# Side-chain swaps in a minibinder against Yersinia DcrB

The target is DcrB, an inner membrane lipoprotein from Yersinia; the sequence used may cover only one domain.

Target sequence: MNKMTKLFAVGLLVSGLSACDVKNDNNVGQPLSLLDGNIALVLPAEFSDQSDKISNPASNKHVYATNNGEKAVVIILNDKNTEKLDVLAQRLIEQQKTRDANLQIVTNKSIEIDAKPLQQLDSIITSGGQKAYSSVVMGNVGNNSMTLQITLPAENQQQAQTEAESIISSLKLK

The binder is a helical miniprotein of 63 residues.

Starting sequence: MNPTEILTLAFFFALRAAAMGIPMPVDKAIIDIDKYLEEHPGDDEELSDEELFEKFLEFVKSQ

Predicted starting complex, target first:
């Protein structure tokens, strides 16, 4: 299909291209925004908001999942955290190890998004022979702490890691 | 347990239920554990993981 193209010679103004720059193509994600716009994220279109099913709205949990429930993205907002991020990640690793003797840590690293320090812990969790890929991103945003957890099927680790990184890279923090 | 710990627990419960052949998508486990603990406050601190899982499964089946 090559019709995409040549229309606007003069208009470089162009942005005539602007309509075309959506070569992003078909899989435009869906934006979401929390904390009065201070947290923004783009999820693949297959996710739907399940947060209205949380029985206690004061729990400040925001849940998104695919229709078959194989993938989930959860954001929890809590009081601002005063502990070091690497200590929080190590505590989370210890809790995961308690429940999974075969825990595999894929990455545990400091990252920075919009000048804000965060910690990312990616692991493959096994329970009863069932596996899933878990990516947890933690850090403070304004006067709150944010925990973002992405849960994906683990049959293809590289694909799961790529999908988690794509979601994380869409994060915008004020 | 704090909210992040409860989320991790729900995730493990979903995998464990799936291993037993019980349909438990991750989002369902998160939603249902939240409801369970609202109706049974303190069970996450008073029960072992094994006891809590069994009571959680009974709760899910009763819904």
């Amino acid at each position: 299909m090559n019709k995409m193209t040549k229309l606007f010679a003069v208009g470089l103004l162009v942005s005539g291209l602007s309509a075309c720059d959506v070569k992003n193509d078909n899989n435009v994600g869906q934006p979401l925004s929390l904390l009065d716009g201070n947290i923004a994220l783009v999820l693949p279109a297959e996710f739907s908001d399940q947060s209205d099913k949380i029985s206690n709205p004061a729990s400040n949990k925001h849940v998104y999942a695919t229709n078959n429930g194989e993938k989930a993205v959860v954001i929890i907002l809590n009081d601002k955290n005063t502990e070091k991020l690497d200590v929080l990640a190590q505590r989370l690793i210890e809790q995961q190890k308690t429940r999974d003797a075969n825990l595999q840590i894929v990455t545990n690293k400091s990252i920075e998004i919009d000048a804000k320090p965060l910690q990312q812990l990616d692991s493959i969790i096994t329970s009863g022979g069932q596996k899933a890929y878990s990516s947890v991103v933690m850090g403070n945003v304004g006067n709150n702490s944010m925990t973002l957890q992405i849960t994906l099927p683990a049959e293809n680790q590289q694909q799961a890691q790529t999908e988690a990184e794509s979601i994380i890279s869409s994060l915008k923090l004020k | 347990m704090n909210p992040t710990e409860i989320l991790t627990l729900a995730f493990f419960f979903a995998l464990r239920a799936a291993a037993m052949g019980i349909p438990m998508p991750v989002d369902k486990a998160i939603i249902d554990i939240d409801k369970y603990l609202e109706e049974h406050p303190g069970d996450d601190e008073e029960l072992s993981d094994e006891e809590l899982f069994e009571k959680f499964l009974e709760f899910v089946k009763s819904q």

The site centers on target strands that present the nonpolar Val63, Val74, Ile76 and Ile125 alongside the polar Gln149 and Thr151. Around them lie Lys61, a loop bearing Ser55 and Asn56, another bearing Gly69, and a helix carrying Gln95 and Arg99. The binder meets this surface mainly through its first two helices.

All structures and binding effects described here are inferred by computation, not observed in experiments. Each mutant is made from, and compared with, the best sequence so far, called the working design.

## Asp34Gln

Swapping Asp34 for glutamine in binder helix 2 makes predicted binding much weaker. The aspartate forms a salt bridge with target Lys61, whereas the neutral amide merely rests against that lysine. Losing the charge pair with little in return probably explains the cost, which a new contact between binder Ile30 and target Val74 does not offset. The starting sequence remains the working design.

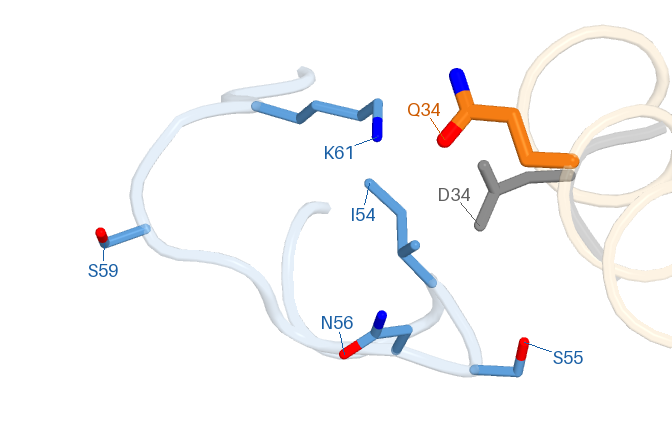
Asp34Gln, with the old side chain in gray, the new one in orange, and target Ile54, Ser55, Asn56, Ser59 and Lys61 in blue. Dashes in these pictures mark polar contacts in a single prediction; the text goes by what most predictions agree on, which may be fewer bonds.

## Arg16Met and Glu38Gln

With Arg16Met in helix 1 and Glu38Gln in helix 2, predicted affinity falls sharply. Either residue at position 16 only grazes target Ser127, and Gln38 preserves the glutamate's hydrogen bond to target Ser55 and its contact with Asn56. The contacts do not explain the loss, and neither swap can be blamed alone. Both are dropped.

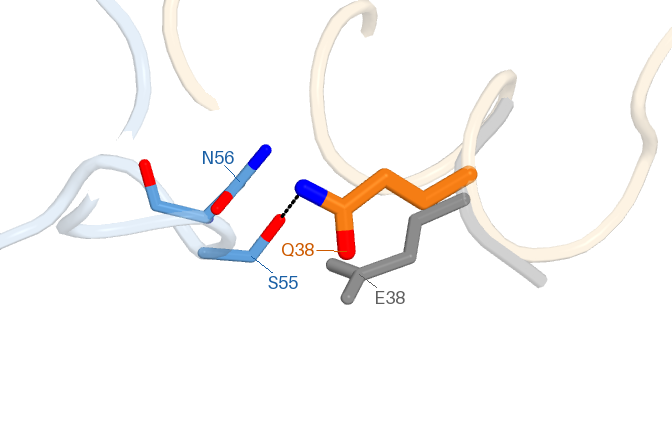
Glu38Gln beside target Ser55 and Asn56.

## Asp27Ile

The Asp27Ile swap, early in helix 2, is computed to be favorable. Aspartate touches only target Ala65; isoleucine also reaches Gln50 and Gly69, and its backbone hydrogen-bonds to that of Gly69. Farther along the helix, binder Asp34 gains hydrogen bonding to target Ser55, although binder Val26 leaves target Ala72. A branched hydrocarbon plausibly suits the small alanine and glycine better than a carboxylate, which is costly to withdraw from water. Ile27 enters the working design.

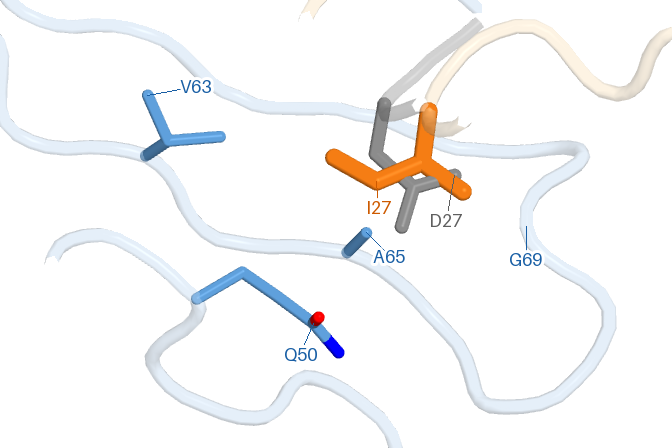
Asp27Ile among target Gln50, Val63, Ala65 and Gly69.

## Ile30Ala and Glu38Lys

The mutant combining Ile30Ala and Glu38Lys, both in helix 2, underperforms badly in silico. Beforehand, Ile30 lies against target Val63 and Glu38 skims Ser55 and Asn56. Afterward, the binder cannot be placed reliably, so its new contacts are unknown. Lost nonpolar bulk and a charge reversal are both possible causes, and neither swap is kept.

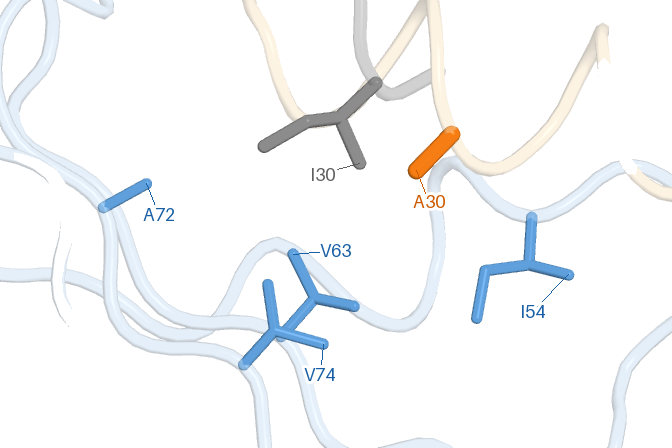
Ile30Ala with target Ile54, Val63, Ala72 and Val74.

## Phe12Leu and Arg16Met

Pairing Phe12Leu with Arg16Met in helix 1 weakens predicted binding. The phenyl ring spans target Gln96, Arg99, Asp100 and Ile125, of which leucine retains only Arg99. Position 16 stays at the fringe near Ser127. Added contacts from binder Thr8 to target Gln96 and from binder Asp49 to Arg99 do not compensate. The smaller footprint at position 12 is a likely cause, though the pairing leaves this unproven. The working design is unchanged.

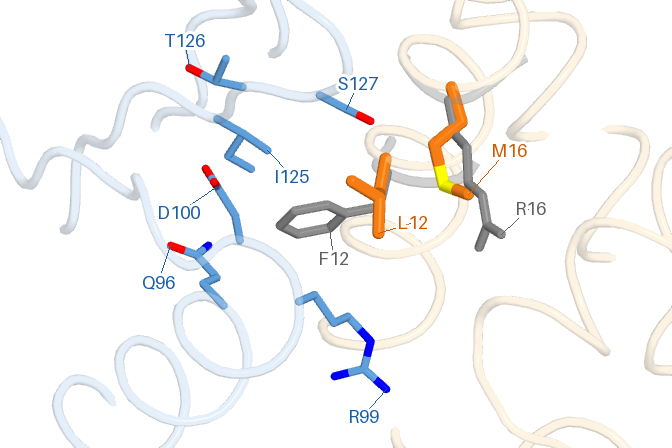
Phe12Leu and Arg16Met near target Gln96, Arg99, Asp100, Ile125 and Ser127.

## Ile30Lys

Ile30Lys, in helix 2, is predicted to be severely damaging. Lysine trades the nonpolar contact with target Val63 for hydrogen bonds to Gln149 and Thr151. Binder Thr8 also bonds to Gln149, but binder Leu7 loses touch with it, and binder Ile27 and Asp34 lose their bonds to the target backbone at Gly69 and Ser55, respectively. New hydrogen bonds apparently cannot pay for placing a positive charge among the target's valines and disturbing the neighboring contacts. Ile30 stays.

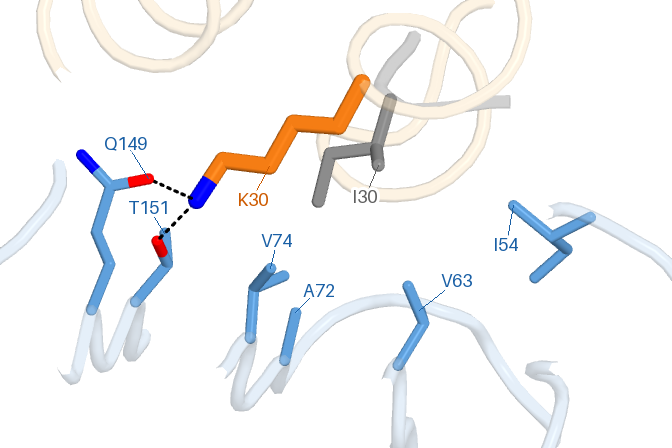
Ile30Lys facing target Val63, Ala72, Val74, Gln149 and Thr151.

## Asn2Asp and Pro3Gln

When Asn2Asp and Pro3Gln are made together at the binder's N-terminus, predicted affinity rises. Position 2 has no lasting contact with the target in either form. Gln3, at the start of helix 1, keeps the proline's contact with target Ile76, extends to Ser59 and hydrogen-bonds to Lys61. Binder Glu5 also gains a salt bridge with target Arg99. These polar additions may underlie the gain, but the two swaps cannot be credited separately. Both are carried forward.

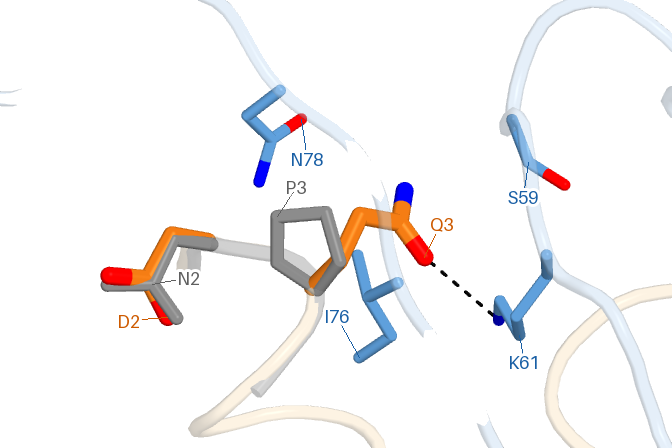
Asn2Asp and Pro3Gln with target Ser59, Lys61, Ile76 and Asn78.

## Glu5Tyr

Glu5Tyr, in helix 1, is computed to be unfavorable. Glutamate hydrogen-bonds to target Gln95 and pairs with the charge of Arg99. Tyrosine still leans on Gln95 but makes neither polar interaction, suggesting that this target helix prefers a carboxylate here to aromatic bulk. The working design keeps Glu5.

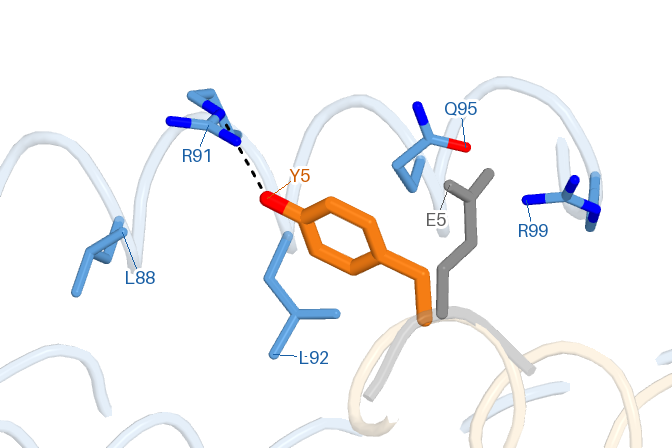
Glu5Tyr alongside target Leu88, Arg91, Leu92, Gln95 and Arg99.

## Gln3Ser

Gln3Ser leaves predicted affinity about level. The shorter side chain still meets target Ile76 but gives up Ser59 and the hydrogen bond to Lys61, while binder Ile30 loses contact with target Val63. The glutamine's extra reach therefore seems dispensable, a reason for caution in attributing the earlier gain to that bond. With no advantage to serine, Gln3 remains.

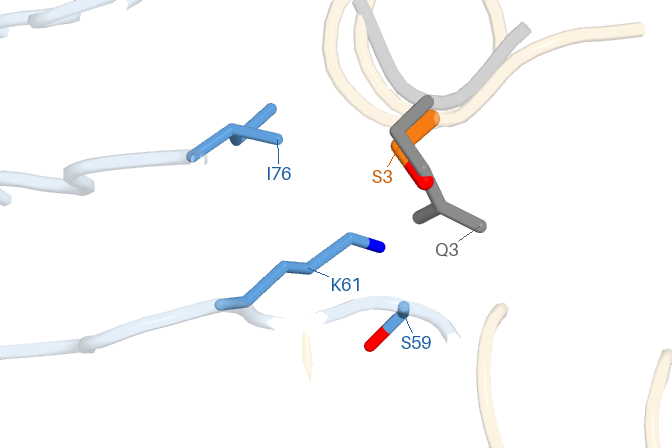
Gln3Ser next to target Ser59, Lys61 and Ile76.

## Asp34His

The Asp34His swap is predicted to be tolerated, with no clear gain. Aspartate touches target Ile54, bonds to the Ser55 backbone and forms the Lys61 salt bridge. Histidine keeps Ile54, lies against Lys61 and hydrogen-bonds to it. That bond, absent with glutamine, may stand in for the charge pair, although glutamine is tested in a different background. Asp34 is retained.

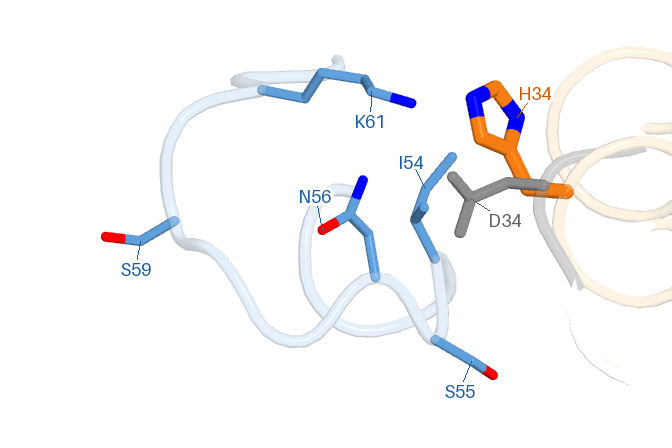
Asp34His with target Ile54, Ser55, Asn56, Ser59 and Lys61.

## Ile30Glu

With Ile30Glu, predicted binding is essentially unchanged. Glutamate leaves target Val63, contacts Val74 and forms a salt bridge and a hydrogen bond with Lys61. Elsewhere, binder Phe11 gains target Ile125, Ala132 and Ser134, while binder Gln3 and Val26 lose their respective bonds to Lys61 and Gly69. The contrast with lysine suggests that the sign of the charge matters, since an acid here can find a partner in Lys61. The swap is not adopted.

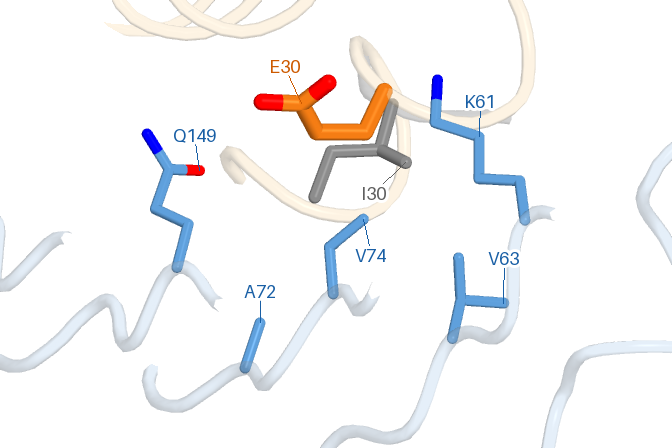
Ile30Glu among target Lys61, Val63, Ala72, Val74 and Gln149.

## Phe12Lys

Predicted affinity falls with Phe12Lys. Lysine maintains contact with target Arg99 and Ile125 and adds hydrogen bonds to the Arg99 backbone and to Ser127, but it abandons Gln96 and Asp100. Binder Leu9, Ala18 and Val26 also lose contacts. A flexible cation near an arginine is probably a poor substitute for a broad, flat ring, and Phe12 stays in the working design.

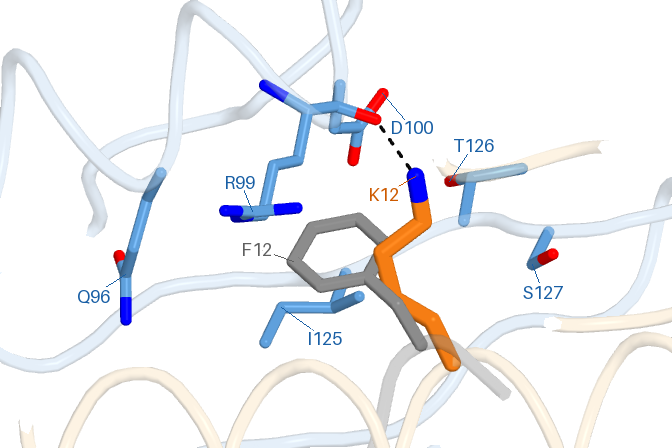
Phe12Lys near target Gln96, Arg99, Asp100, Ile125 and Ser127.

## Phe11Thr

The Phe11Thr mutant, altered in helix 1, outperforms the working design in silico. Phenylalanine contacts target Thr151, whereas threonine only brushes Ile125, Ala132, Gln149 and Thr151. Binder Ile27 and Ile30 also lose their respective contacts with target Gln50 and Val63, so the contacts do not account for the improvement. Relief of crowding against the strands is one possibility. Thr11 is carried forward.

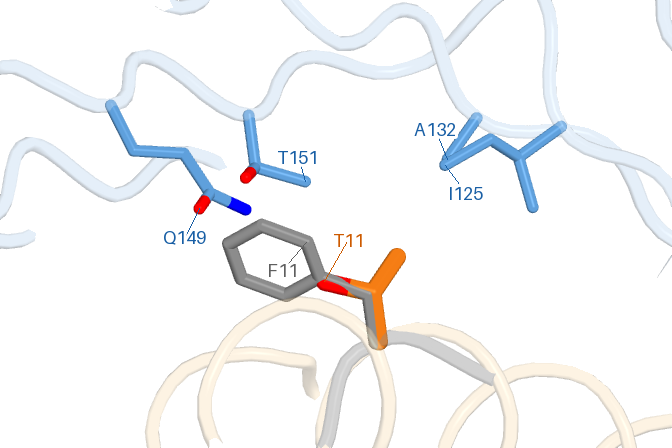
Phe11Thr opposite target Ile125, Ala132, Gln149 and Thr151.

## Ile6Phe

Ile6Phe, in helix 1, is computed to be neutral. Isoleucine has no persistent partner on the target, while the ring reaches Lys61. Binder Asp2 gains a hydrogen bond to target Gln95 as binder Glu5 loses its own, and binder Gln3 and Val26 lose theirs to Lys61 and Gly69. The gains and losses appear to cancel, and Ile6 is kept.

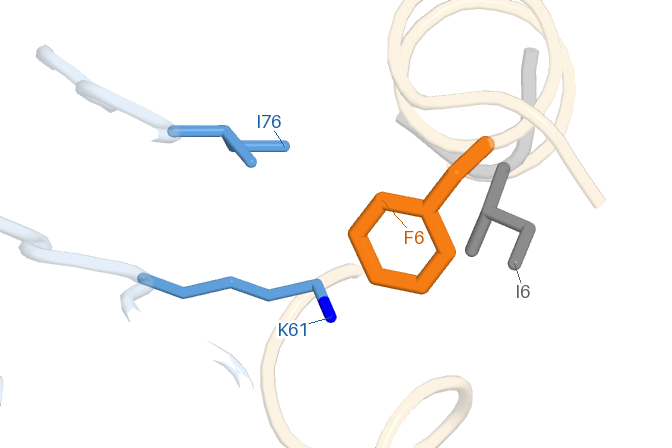
Ile6Phe beside target Lys61 and Ile76.

## Ile6Leu and Glu38Phe

Together, Ile6Leu and Glu38Phe make little difference to predicted binding. Leu6, like isoleucine, does not steadily engage the target. Phe38 forfeits a hydrogen bond to the backbone of target Asn56 but lies along Ser55, Asn56 and Pro57. Wider contact with this loop may replace the bond, implying that a negative charge is not required here. Neither swap is taken up.

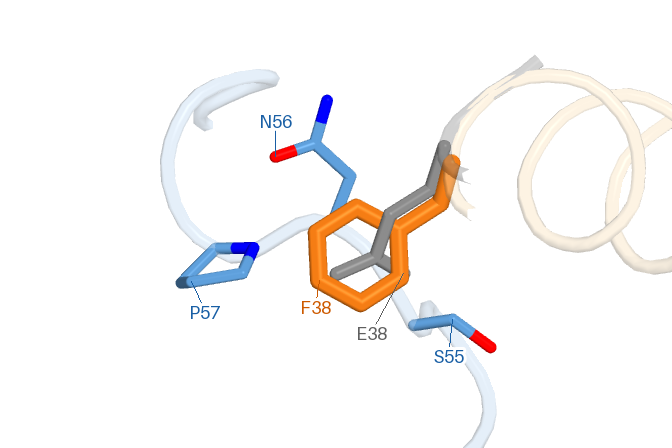
Glu38Phe with target Ser55, Asn56 and Pro57.

## Phe12Tyr and Asp34Trp

The mutant carrying Phe12Tyr and Asp34Trp roughly matches the working design in silico. Tyr12 holds target Arg99 and exchanges the phenylalanine's other partners for Ser127. Trp34 loses the Lys61 salt bridge and the bonds to the Ser55 and Asn56 backbone, but covers target Ile54, Lys61, Val63, Val74 and Ile76. This largely nonpolar coverage may balance the polar losses, though the swaps could also mask each other's effects. The working design stands.

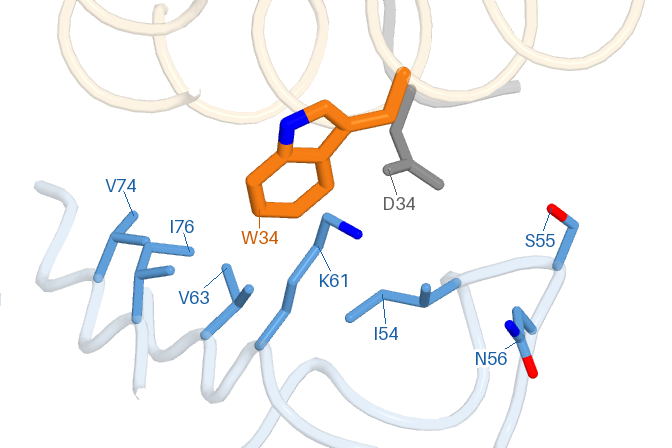
Asp34Trp among target Ile54, Lys61, Val63, Val74 and Ile76.

## Glu5Asp and Glu38Asn

Glu5Asp with Glu38Asn is predicted to be tolerated, without net benefit. Asp5 loses the hydrogen bond to target Gln95 but still touches it and preserves the Arg99 salt bridge. Asn38 keeps only a contact with target Asn56, no longer bonding to its backbone or touching Ser55. Set beside Glu5Tyr, this suggests that charge matters more than length at position 5. Neither swap is retained.

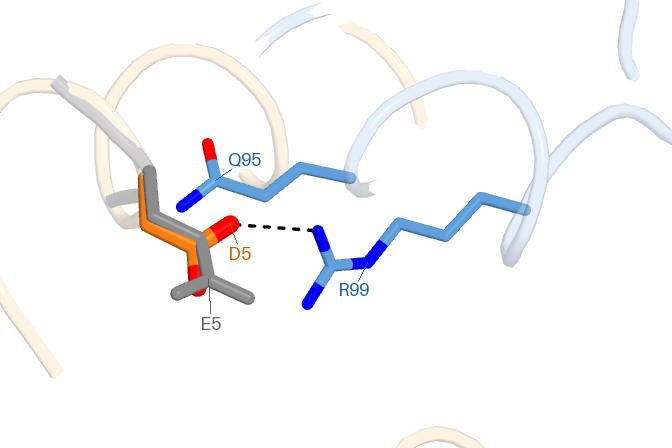
Glu5Asp next to target Gln95 and Arg99.

## The resulting design

The best design overall carries Asn2Asp, Pro3Gln, Phe11Thr and Asp27Ile. Its predicted binding is much stronger than that of the starting sequence, and its interface is modelled with confidence.

Final sequence: MDQTEILTLATFFALRAAAMGIPMPVIKAIIDIDKYLEEHPGDDEELSDEELFEKFLEFVKSQ

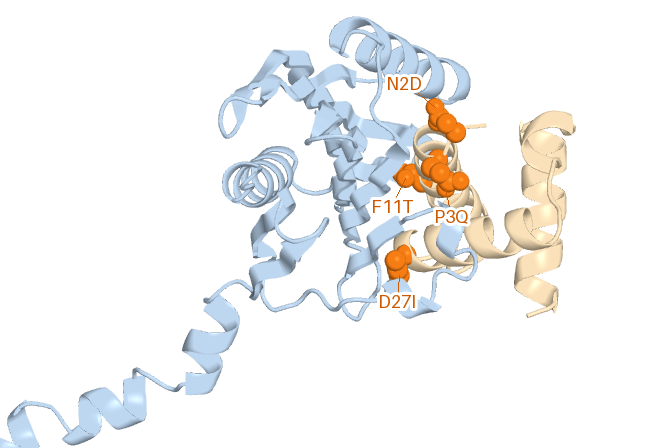
The final complex, with the target in pale blue, the binder in pale orange and the side chains that differ from the start as orange spheres.

## What the predictions favor against DcrB

On binder helix 1, the predictions favor an aromatic ring at position 12 and an acid at position 5, both against target Arg99, and the smaller threonine over phenylalanine at position 11. Asp2 and Gln3 help as a pair, with serine about as good at position 3. Binder Leu7 and Leu15 cover the target strands, Val26 bonds through its backbone to target Gly69, and Asp49 pairs with Arg99, although no mutant tests these positions.

On helix 2, they favor isoleucine over aspartate at position 27, beside target Ala65 and Gly69. Position 30 accepts isoleucine or a glutamate that reaches target Lys61. Position 34 appears to need a substantial interaction around that lysine, whether a salt bridge, a hydrogen bond or broad aromatic contact. Positions 6 and 38 accept several side chains without gain.

The swaps to avoid are lysine at position 12 or 30, glutamine at 34 and tyrosine at 5. Leu12, Met16, Ala30, Gln38 and Lys38 also warrant caution, though each appears only in unfavorable double mutants. Extra hydrogen bonds or bulk do not by themselves raise predicted affinity; a side chain's size and charge seem to matter as much as the contacts it adds.